Mutations in a nanobody designed against D,D-heptose 1,7-bisphosphate phosphatase

The target is bacterial D,D-heptose 1,7-bisphosphate phosphatase.

Target sequence: MVIRRCVFLDRDGVINVKADEGEYIHNWDEFQWIPNTIDWIRLFNALDFLVIVVTNQRGVARGKMTQANVDAIHEQMVRELAKKDAIINDVFVCPHEIGTCHCRKPQPGMIHAARDKWNIDVERSLMIGDSESDRQLASNCEMRFIQVRDGRICGKTLQHVIARLGDDCADG

Starting nanobody, numbered sequentially rather than by an antibody scheme: QLQLVESGGGLVQAGGSLRLSCTASGSYVAIGWFRQGPGKEREFVAYIFVPVGFPYYADSVKGRFTISRDNAKNTLYLQMNSLKSEDTAVYYCAASLGWRITPDVWGKGTRVTVSS

The predicted pose of the binder on its target:
């Protein structure tokens, strides 16, 4: 059984432009690409990382959209990325209300589910996100974190992080 | 068709430096270096993914080797510092026409010998 490395991606603010505060992406027509991320997904594919989306979609619990709406967005997202040779290996969604599950970021449930499904070495993996919940999720899983700023991933930071995956974090 | 021509190999003392060059006659997505030491299988050394400008190195050469490109000359460089006897190998320039580290096109190679 081959143990794998993974890049975990947030969806909102990393792959697509975030909705305004308190709003949600309800359907494909509202989904707007952050174009820089596509080439980075291609890079992660080329470096033999699994690429897995982990996203909180509380709008489902709040009745703002259905699980079927969310599934349709993700099916189209993955299909459109694949047309661009950018492969998403899996998508994990937390549709729950705050405080009612173990999968809502920063709780580790989606990471653990992905780890178990794909045989992922979390210590040699990283999380890319734009929010505090993403940073805290990475910390809770003892995983490296890269902050997205203004819809962009810093290539030098990414290079430094990838070069040190699996190193003892206590060395700093 | 894409062709890759290496130069810069030679004999160098341990601890020394050498710079390899590779001139390309066409387009690629990624380009880099592999090497084959005596009695060994060919191994990855370094690659660069052109659209994002991202270099990627084998662990055995990190911190000692630097990959770079001159876009105007379509030329790839490998700066090799702090050379060790285990760096002795034929060094191949190689390029991928897609987003992968498995090359589609290979150069003929240039020999590097590191003496004690």
């Amino acid at each position: 059984m081959v143990i794998r490395r993974c890049v975990f991606l947030d969806r909102d603010g990393v792959i697509n432009v975030k909705a305004d505060e308190g709003e949600y992406i309800h359907n494909w027509d509202e989904f707007q690409w952050i174009p820089n991320t596509i080439d980075w997904i291609r890079l992660f594919n080329a470096l033999d990382f699994l690429v897995i989306v982990v996203t909180n979609q509380r709008g489902v619990a709040r009745g703002k959209m259905t699980q079927a709406n969310v599934d349709a967005i993700h099916e189209q997202m993955v299909r459109e990325l694949a047309k661009k040779d950018a492969i998403i290996n899996d998508v994990f969604v937390c549709p729950h209300e705050i405080g009612t599950c173990h999968c809502r970021k920063p709780q580790p449930g989606m990471i653990h589910a992905a780890r178990d499904k794909w045989n992922i070495d979390v210590e040699r993996s990283l999380m890319i996100g734009d929010s505090e919940s993403d940073r805290q999720l990475a910390s809770n899983c003892e995983m490296r974190f890269i902050q997205v700023r203004d819809g962009r991933i810093c290539g030098k930071t990414l290079q430094h992080v990838i070069a040190r995956l699996g190193d003892d974090c206590a060395d700093g | 068709q894409l062709q890759l021509v290496e130069s810069g190999g030679g004999l160098v003392q341990a601890g020394g430096s050498l710079r390899l060059s590779c001139t390309a006659s066409g387009s690629y997505v990624a380009i880099g270096w592999f090497r084959q030491g005596p009695g060994k299988e060919r191994e990855f050394v370094a690659y660069i993914f052109v659209p994002v400008g991202f270099p990627y190195y084998a662990d055995s050469v990190k911190g000692r080797f630097t990959i770079s490109r001159d876009n105007a000359k379509n030329t790839l460089y490998l700066q090799m510092n702090s050379l060790k006897s285990e760096d002795t190998a034929v060094y191949y320039c190689a390029a991928s026409l897609g987003w992968r580290i498995t090359p589609d096109v290979w150069g003929k190679g240039t020999r590097v010998t590191v003496s004690s």

The structures and binding effects described here are all inferred by computation, not measured.

1. The starting design is our baseline, and the first round makes two mutations in its CDR3 loop: Trp99 to Tyr and Arg100 to Lys. Trp99 lies against Asp39, Arg42 and Leu43 on a target helix, while Arg100 only grazes the target's Ala46. The variant is predicted to bind far worse, so the baseline stays. No reliable bound structure emerges. Tyrosine may cover the helix less well than the larger indole, but this round cannot separate the two mutations.

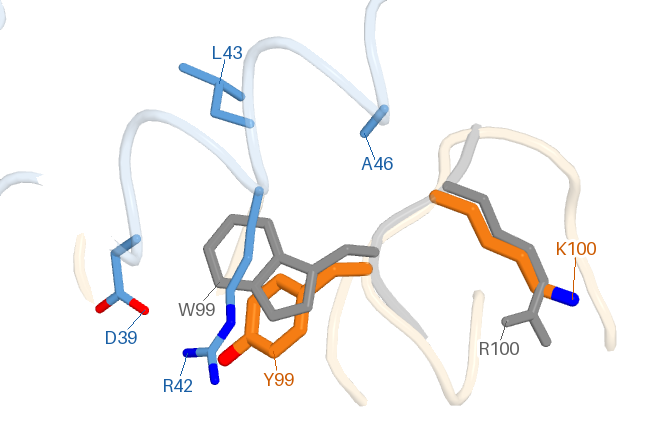
Trp99 to Tyr and Arg100 to Lys are overlaid on the baseline pose, with old side chains gray, new ones orange, and target residues Asp39, Arg42, Leu43 and Ala46 blue. Each close-up shows one of several predicted models, with close polar atoms joined by dashes; the text counts only contacts that most of the models share.

2. In CDR2, this round changes Phe49 to Gln and Phe54 to Met. Phe49 rests on the target's Leu43, Ala46 and Leu47, and Phe54 bridges two helical stretches, from Trp40 and Leu43 to Leu158, Gln159 and Ile162. The variant shows greatly reduced predicted binding and is dropped. It cannot be placed on the target with confidence. Exchanging two rings for flexible chains, one of them polar, probably leaves this largely hydrophobic surface poorly covered.

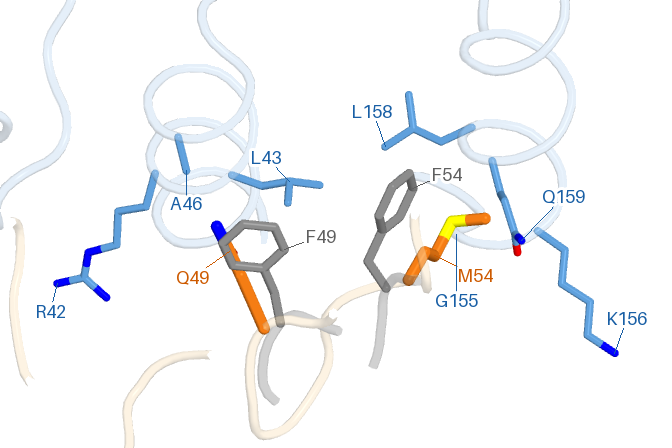
Phe49 to Gln and Phe54 to Met are overlaid on the baseline pose near target residues including Leu43, Ala46, Leu158 and Gln159.

3. The mutations are Val52 to Lys, within CDR2, and Tyr56 to Glu, at its end. Val52 contacts the target's Asp39 and Trp40, and Tyr56 leans on its Leu47. The expected effect is much weaker binding, and neither is kept. There is no trustworthy pose to inspect, but both mutations put a charge where an uncharged side chain was packed, and stripping water from a charge is costly.

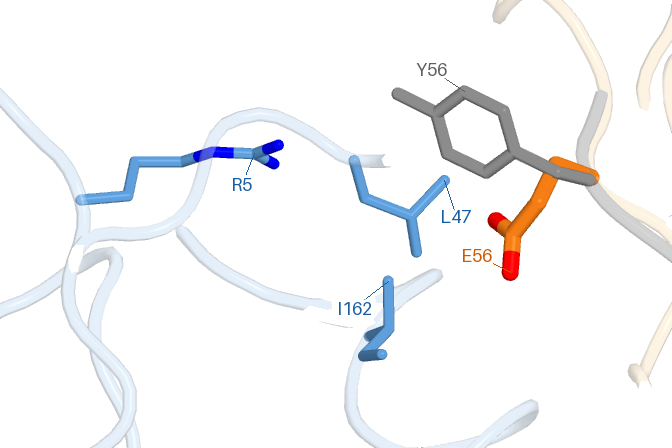
Tyr56 to Glu is overlaid on the baseline pose beside the target's Arg5, Leu47 and Ile162.

4. This round changes Ile101 to Leu, at a CDR3 position that just brushes the target's Ala46. The model suggests higher affinity than before, and the variant becomes the baseline. Leucine makes the same marginal contact, so the contacts do not explain the gain. Moving the side-chain branch away from the backbone may suit the loop's conformation.

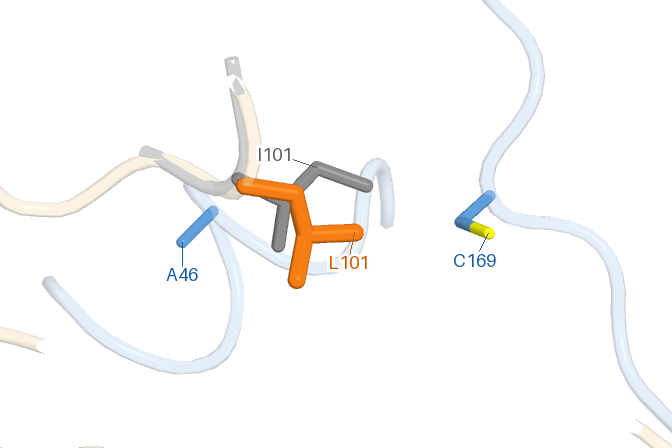
Ile101 to Leu is shown with the target's Ala46 and Cys169.

5. Trp99 to Glu replaces the indole lying across the target's Asp39, Arg42 and Leu43. The computed verdict is much worse binding, so tryptophan stays. The variant finds no convincing pose. Although glutamate could in principle pair with Arg42, it offers Leu43 little nonpolar surface and may be repelled by Asp39.

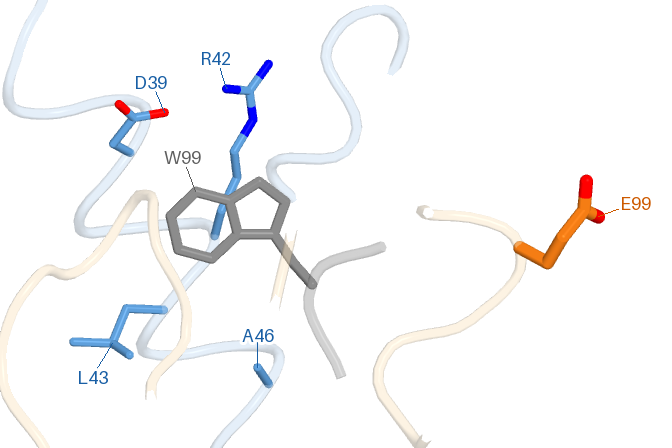
Trp99 to Glu is overlaid on the baseline pose against the target's Asp39, Arg42, Leu43 and Ala46.

6. Tyr56 to Phe removes the hydroxyl from the ring that meets the target's Leu47. This variant is expected to bind far worse and is set aside. Phe56 keeps Leu47 and also reaches the target's Leu43, but the binder's Phe49 loses Leu47 and its Phe54 loses Ile162. The three rings seem to fit as a unit, so a new contact for one can come at its neighbours' expense.

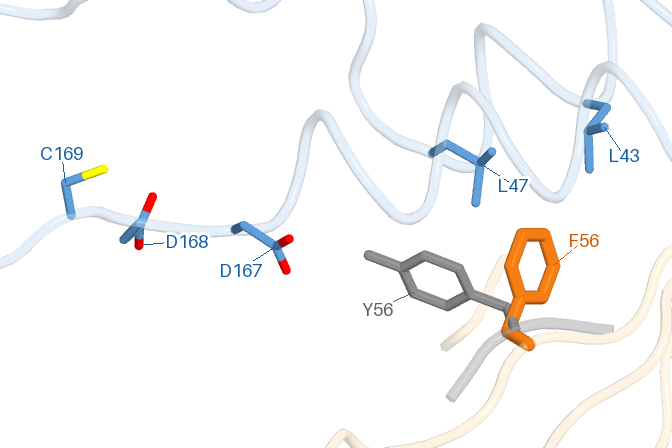
Tyr56 to Phe is shown with the target's Leu43, Leu47, Asp167, Asp168 and Cys169.

7. Leu97 to Lys is paired with Trp99 to Tyr in CDR3. Leu97 has no consistent contact with the target, whereas Trp99 covers its Asp39, Arg42 and Leu43. The pair shows sharply reduced binding in the prediction, and the baseline holds. No dependable pose results. The tyrosine shared with round 1 is the natural suspect, though Lys97 could also disturb the loop.

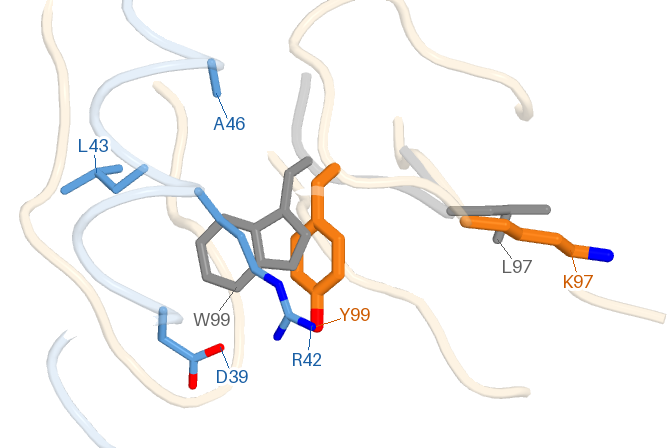
Leu97 to Lys and Trp99 to Tyr are overlaid on the baseline pose with the target's Asp39, Arg42, Leu43 and Ala46.

8. Pro55 to His alters a CDR2 residue that sits against the target's Gln159. The predicted effect is stronger binding, and His55 joins Leu101 in the baseline. Residue 55 now forms a backbone hydrogen bond to Gln159. Replacing proline frees a backbone NH and relaxes the local geometry, so the benefit may owe as much to losing proline as to gaining histidine.

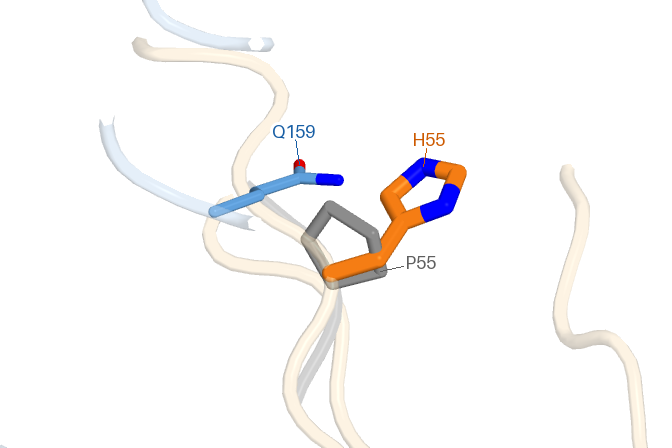
Pro55 to His is shown beside the target's Gln159.

9. This round combines Gly53 to Asp in CDR2 with Arg100 to Lys in CDR3. The old residues only skim the target, at Gln159 and Ala46 respectively. The model puts affinity higher than before, and both mutations enter the baseline. The new contacts are just as slight, and neither explain the gain nor show which mutation supplies it. Since Lys100 is tolerated here, Tyr99 looks the likelier cause of the loss in round 1.

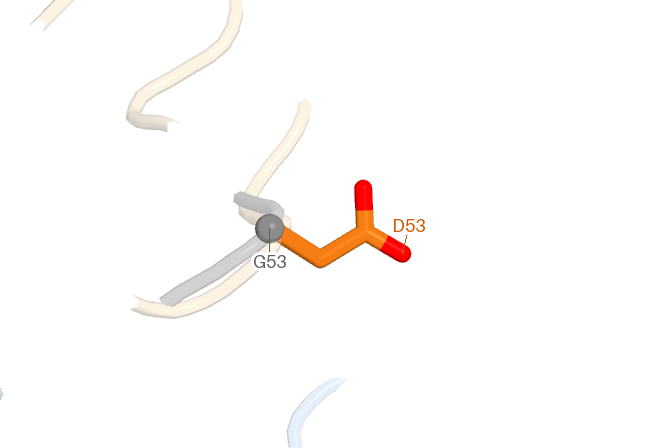
Gly53 to Asp is shown with no target residue near enough to draw.

10. The mutations are Pro51 to Ala in CDR2 and Trp99 to Tyr in CDR3. Pro51 lightly touches the target's Asp39, which Trp99 covers along with Arg42 and Leu43. The computed verdict is a large loss of binding, and both are discarded. Tyr99 reaches the same residues as tryptophan and adds a hydrogen bond to Asp39, while Ala51 still grazes Asp39. The contacts alone therefore do not account for the loss, which could reflect the smaller ring, a looser CDR2, or both.

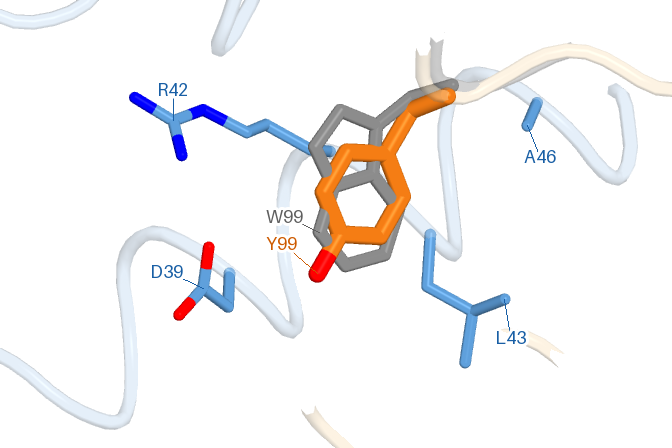
Trp99 to Tyr is shown against the target's Asp39, Arg42, Leu43 and Ala46.

11. Pro51 to Asp changes only the proline at the edge of the target's Asp39. The variant is predicted to bind much worse, so proline remains. Asp51 makes a glancing contact with the target's Gln159 instead. Repulsion from Asp39 may contribute, but an explanation that would also fit alanine is that proline holds CDR2 in a useful shape.

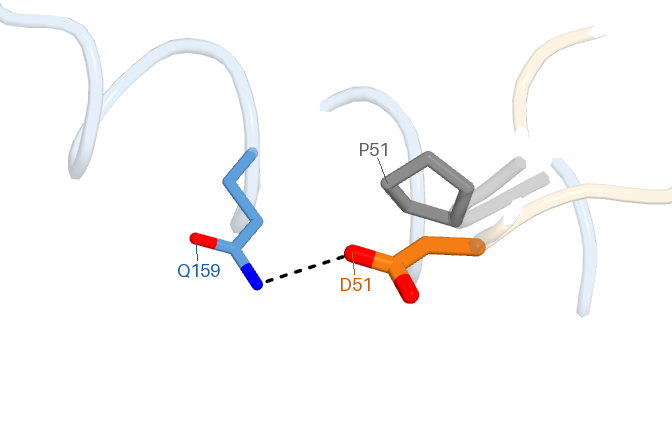
Pro51 to Asp is shown near the target's Gln159, with the baseline binder overlaid on the variant's pose.

12. Trp99 to Glu returns, on a baseline that has gained Asp53, His55 and Lys100 since round 5. The indole still lies over the target's Asp39, Arg42 and Leu43. The variant shows far lower predicted binding and is not kept. Again it has no well-defined pose, suggesting that the gains elsewhere cannot replace this ring's packing.

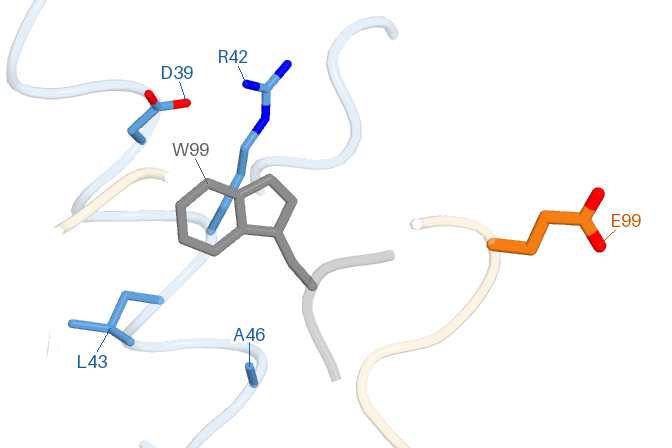
Trp99 to Glu is overlaid on the current baseline pose beside the target's Asp39, Arg42, Leu43 and Ala46.

13. Phe54 to Arg replaces a ring that now touches the target's Leu47 as well as Trp40, Leu43, Leu158, Gln159 and Ile162. Binding is expected to get much weaker, and the baseline is unchanged. The variant cannot be positioned reliably, probably because this mostly nonpolar pocket offers little compensation for burying a positive charge.

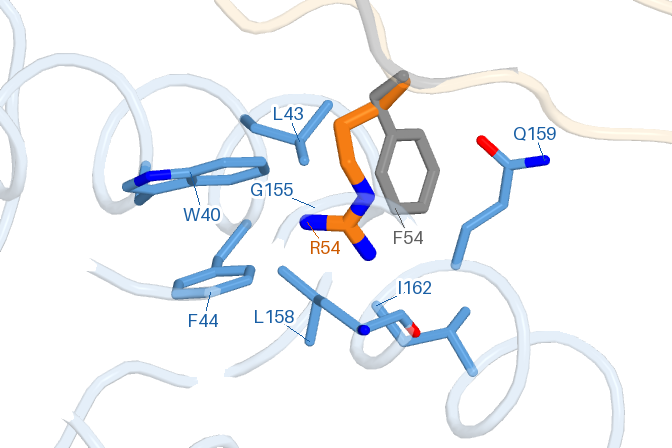
Phe54 to Arg is overlaid on the baseline pose among target residues including Trp40, Leu43, Leu158, Gln159 and Ile162.

14. Phe54 to Met, this time without a change at Phe49, replaces the same ring between the target's helices. The model suggests much lower affinity, so phenylalanine is retained. Met54 keeps the target's Leu43, Gln159 and Ile162 but loses Trp40, Leu47 and Leu158, and the binder shifts on the target. Hydrophobicity alone appears insufficient without the breadth and rigidity of a ring. This mutation could account for round 2 by itself, which leaves the cost of Gln49 unknown.

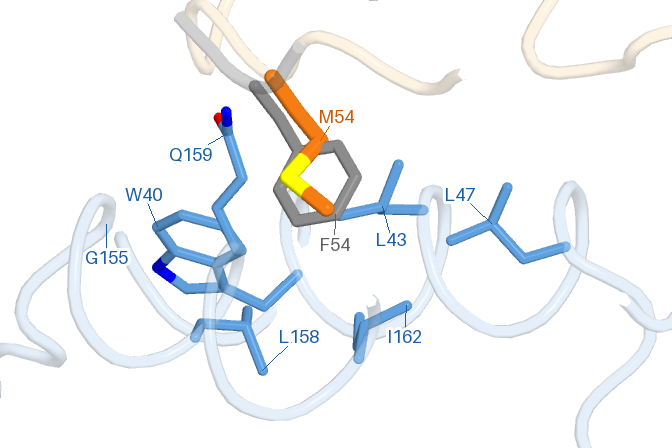
Phe54 to Met is shown among target residues including Trp40, Leu43, Leu47, Leu158, Gln159 and Ile162.

15. Val52 to Lys, now alone, replaces the compact side chain lying against the target's Asp39 and Trp40. The computed verdict is far worse binding, and valine stays. No credible pose is found, despite the prospect of a salt bridge to Asp39. Lysine is probably too long and polar to sit against Trp40. It could explain round 3 without any contribution from Glu56.

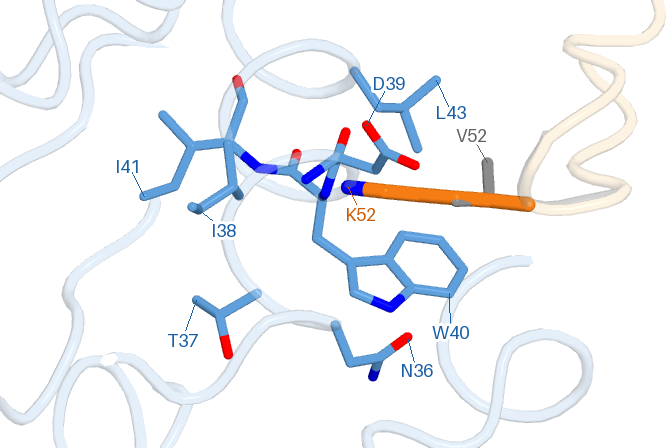
Val52 to Lys is overlaid on the baseline pose near target residues including Asp39, Trp40 and Leu43.

The best design of the series is the baseline from round 9, which is predicted to bind far better than the start and has a confidently modelled interface. It carries Gly53 to Asp, Pro55 to His, Arg100 to Lys and Ile101 to Leu.

Final sequence: QLQLVESGGGLVQAGGSLRLSCTASGSYVAIGWFRQGPGKEREFVAYIFVPVDFHYYADSVKGRFTISRDNAKNTLYLQMNSLKSEDTAVYYCAASLGWKLTPDVWGKGTRVTVSS

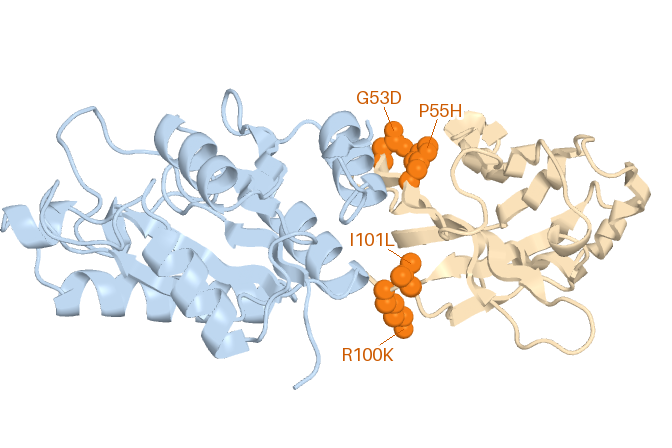
The final complex is shown with the target pale blue, the binder pale orange, and side chains that differ from the start as orange spheres.

Against this target, the predictions favor a binder that lays aromatic side chains over the helical surface formed by Asp39 through Leu47 and Leu158 through Ala163. The binder's Phe54 bridges the two stretches, Trp99 covers the target's Asp39, Arg42 and Leu43, and a small, nonpolar Val52 fits against the target's Trp40. Position 56 prefers tyrosine to phenylalanine beside the target's Leu47. Phe49 completes the aromatic cluster and the framework residue Lys62 hydrogen bonds to the backbone of the target's Ala163, although neither is tested individually.

Around that core, the predictions favor proline at binder position 51, histidine at 55 with its backbone hydrogen bond, leucine at 101, and Asp53 together with Lys100. They argue against charges at 52, 54 and 99, even with an opposite charge nearby on the target, and against a flexible substitute for Phe54. Tyrosine at 99 also looks unfavorable, though it only appears alongside other mutations. All the predicted gains come from the margins of the interface, with the aromatic core left intact.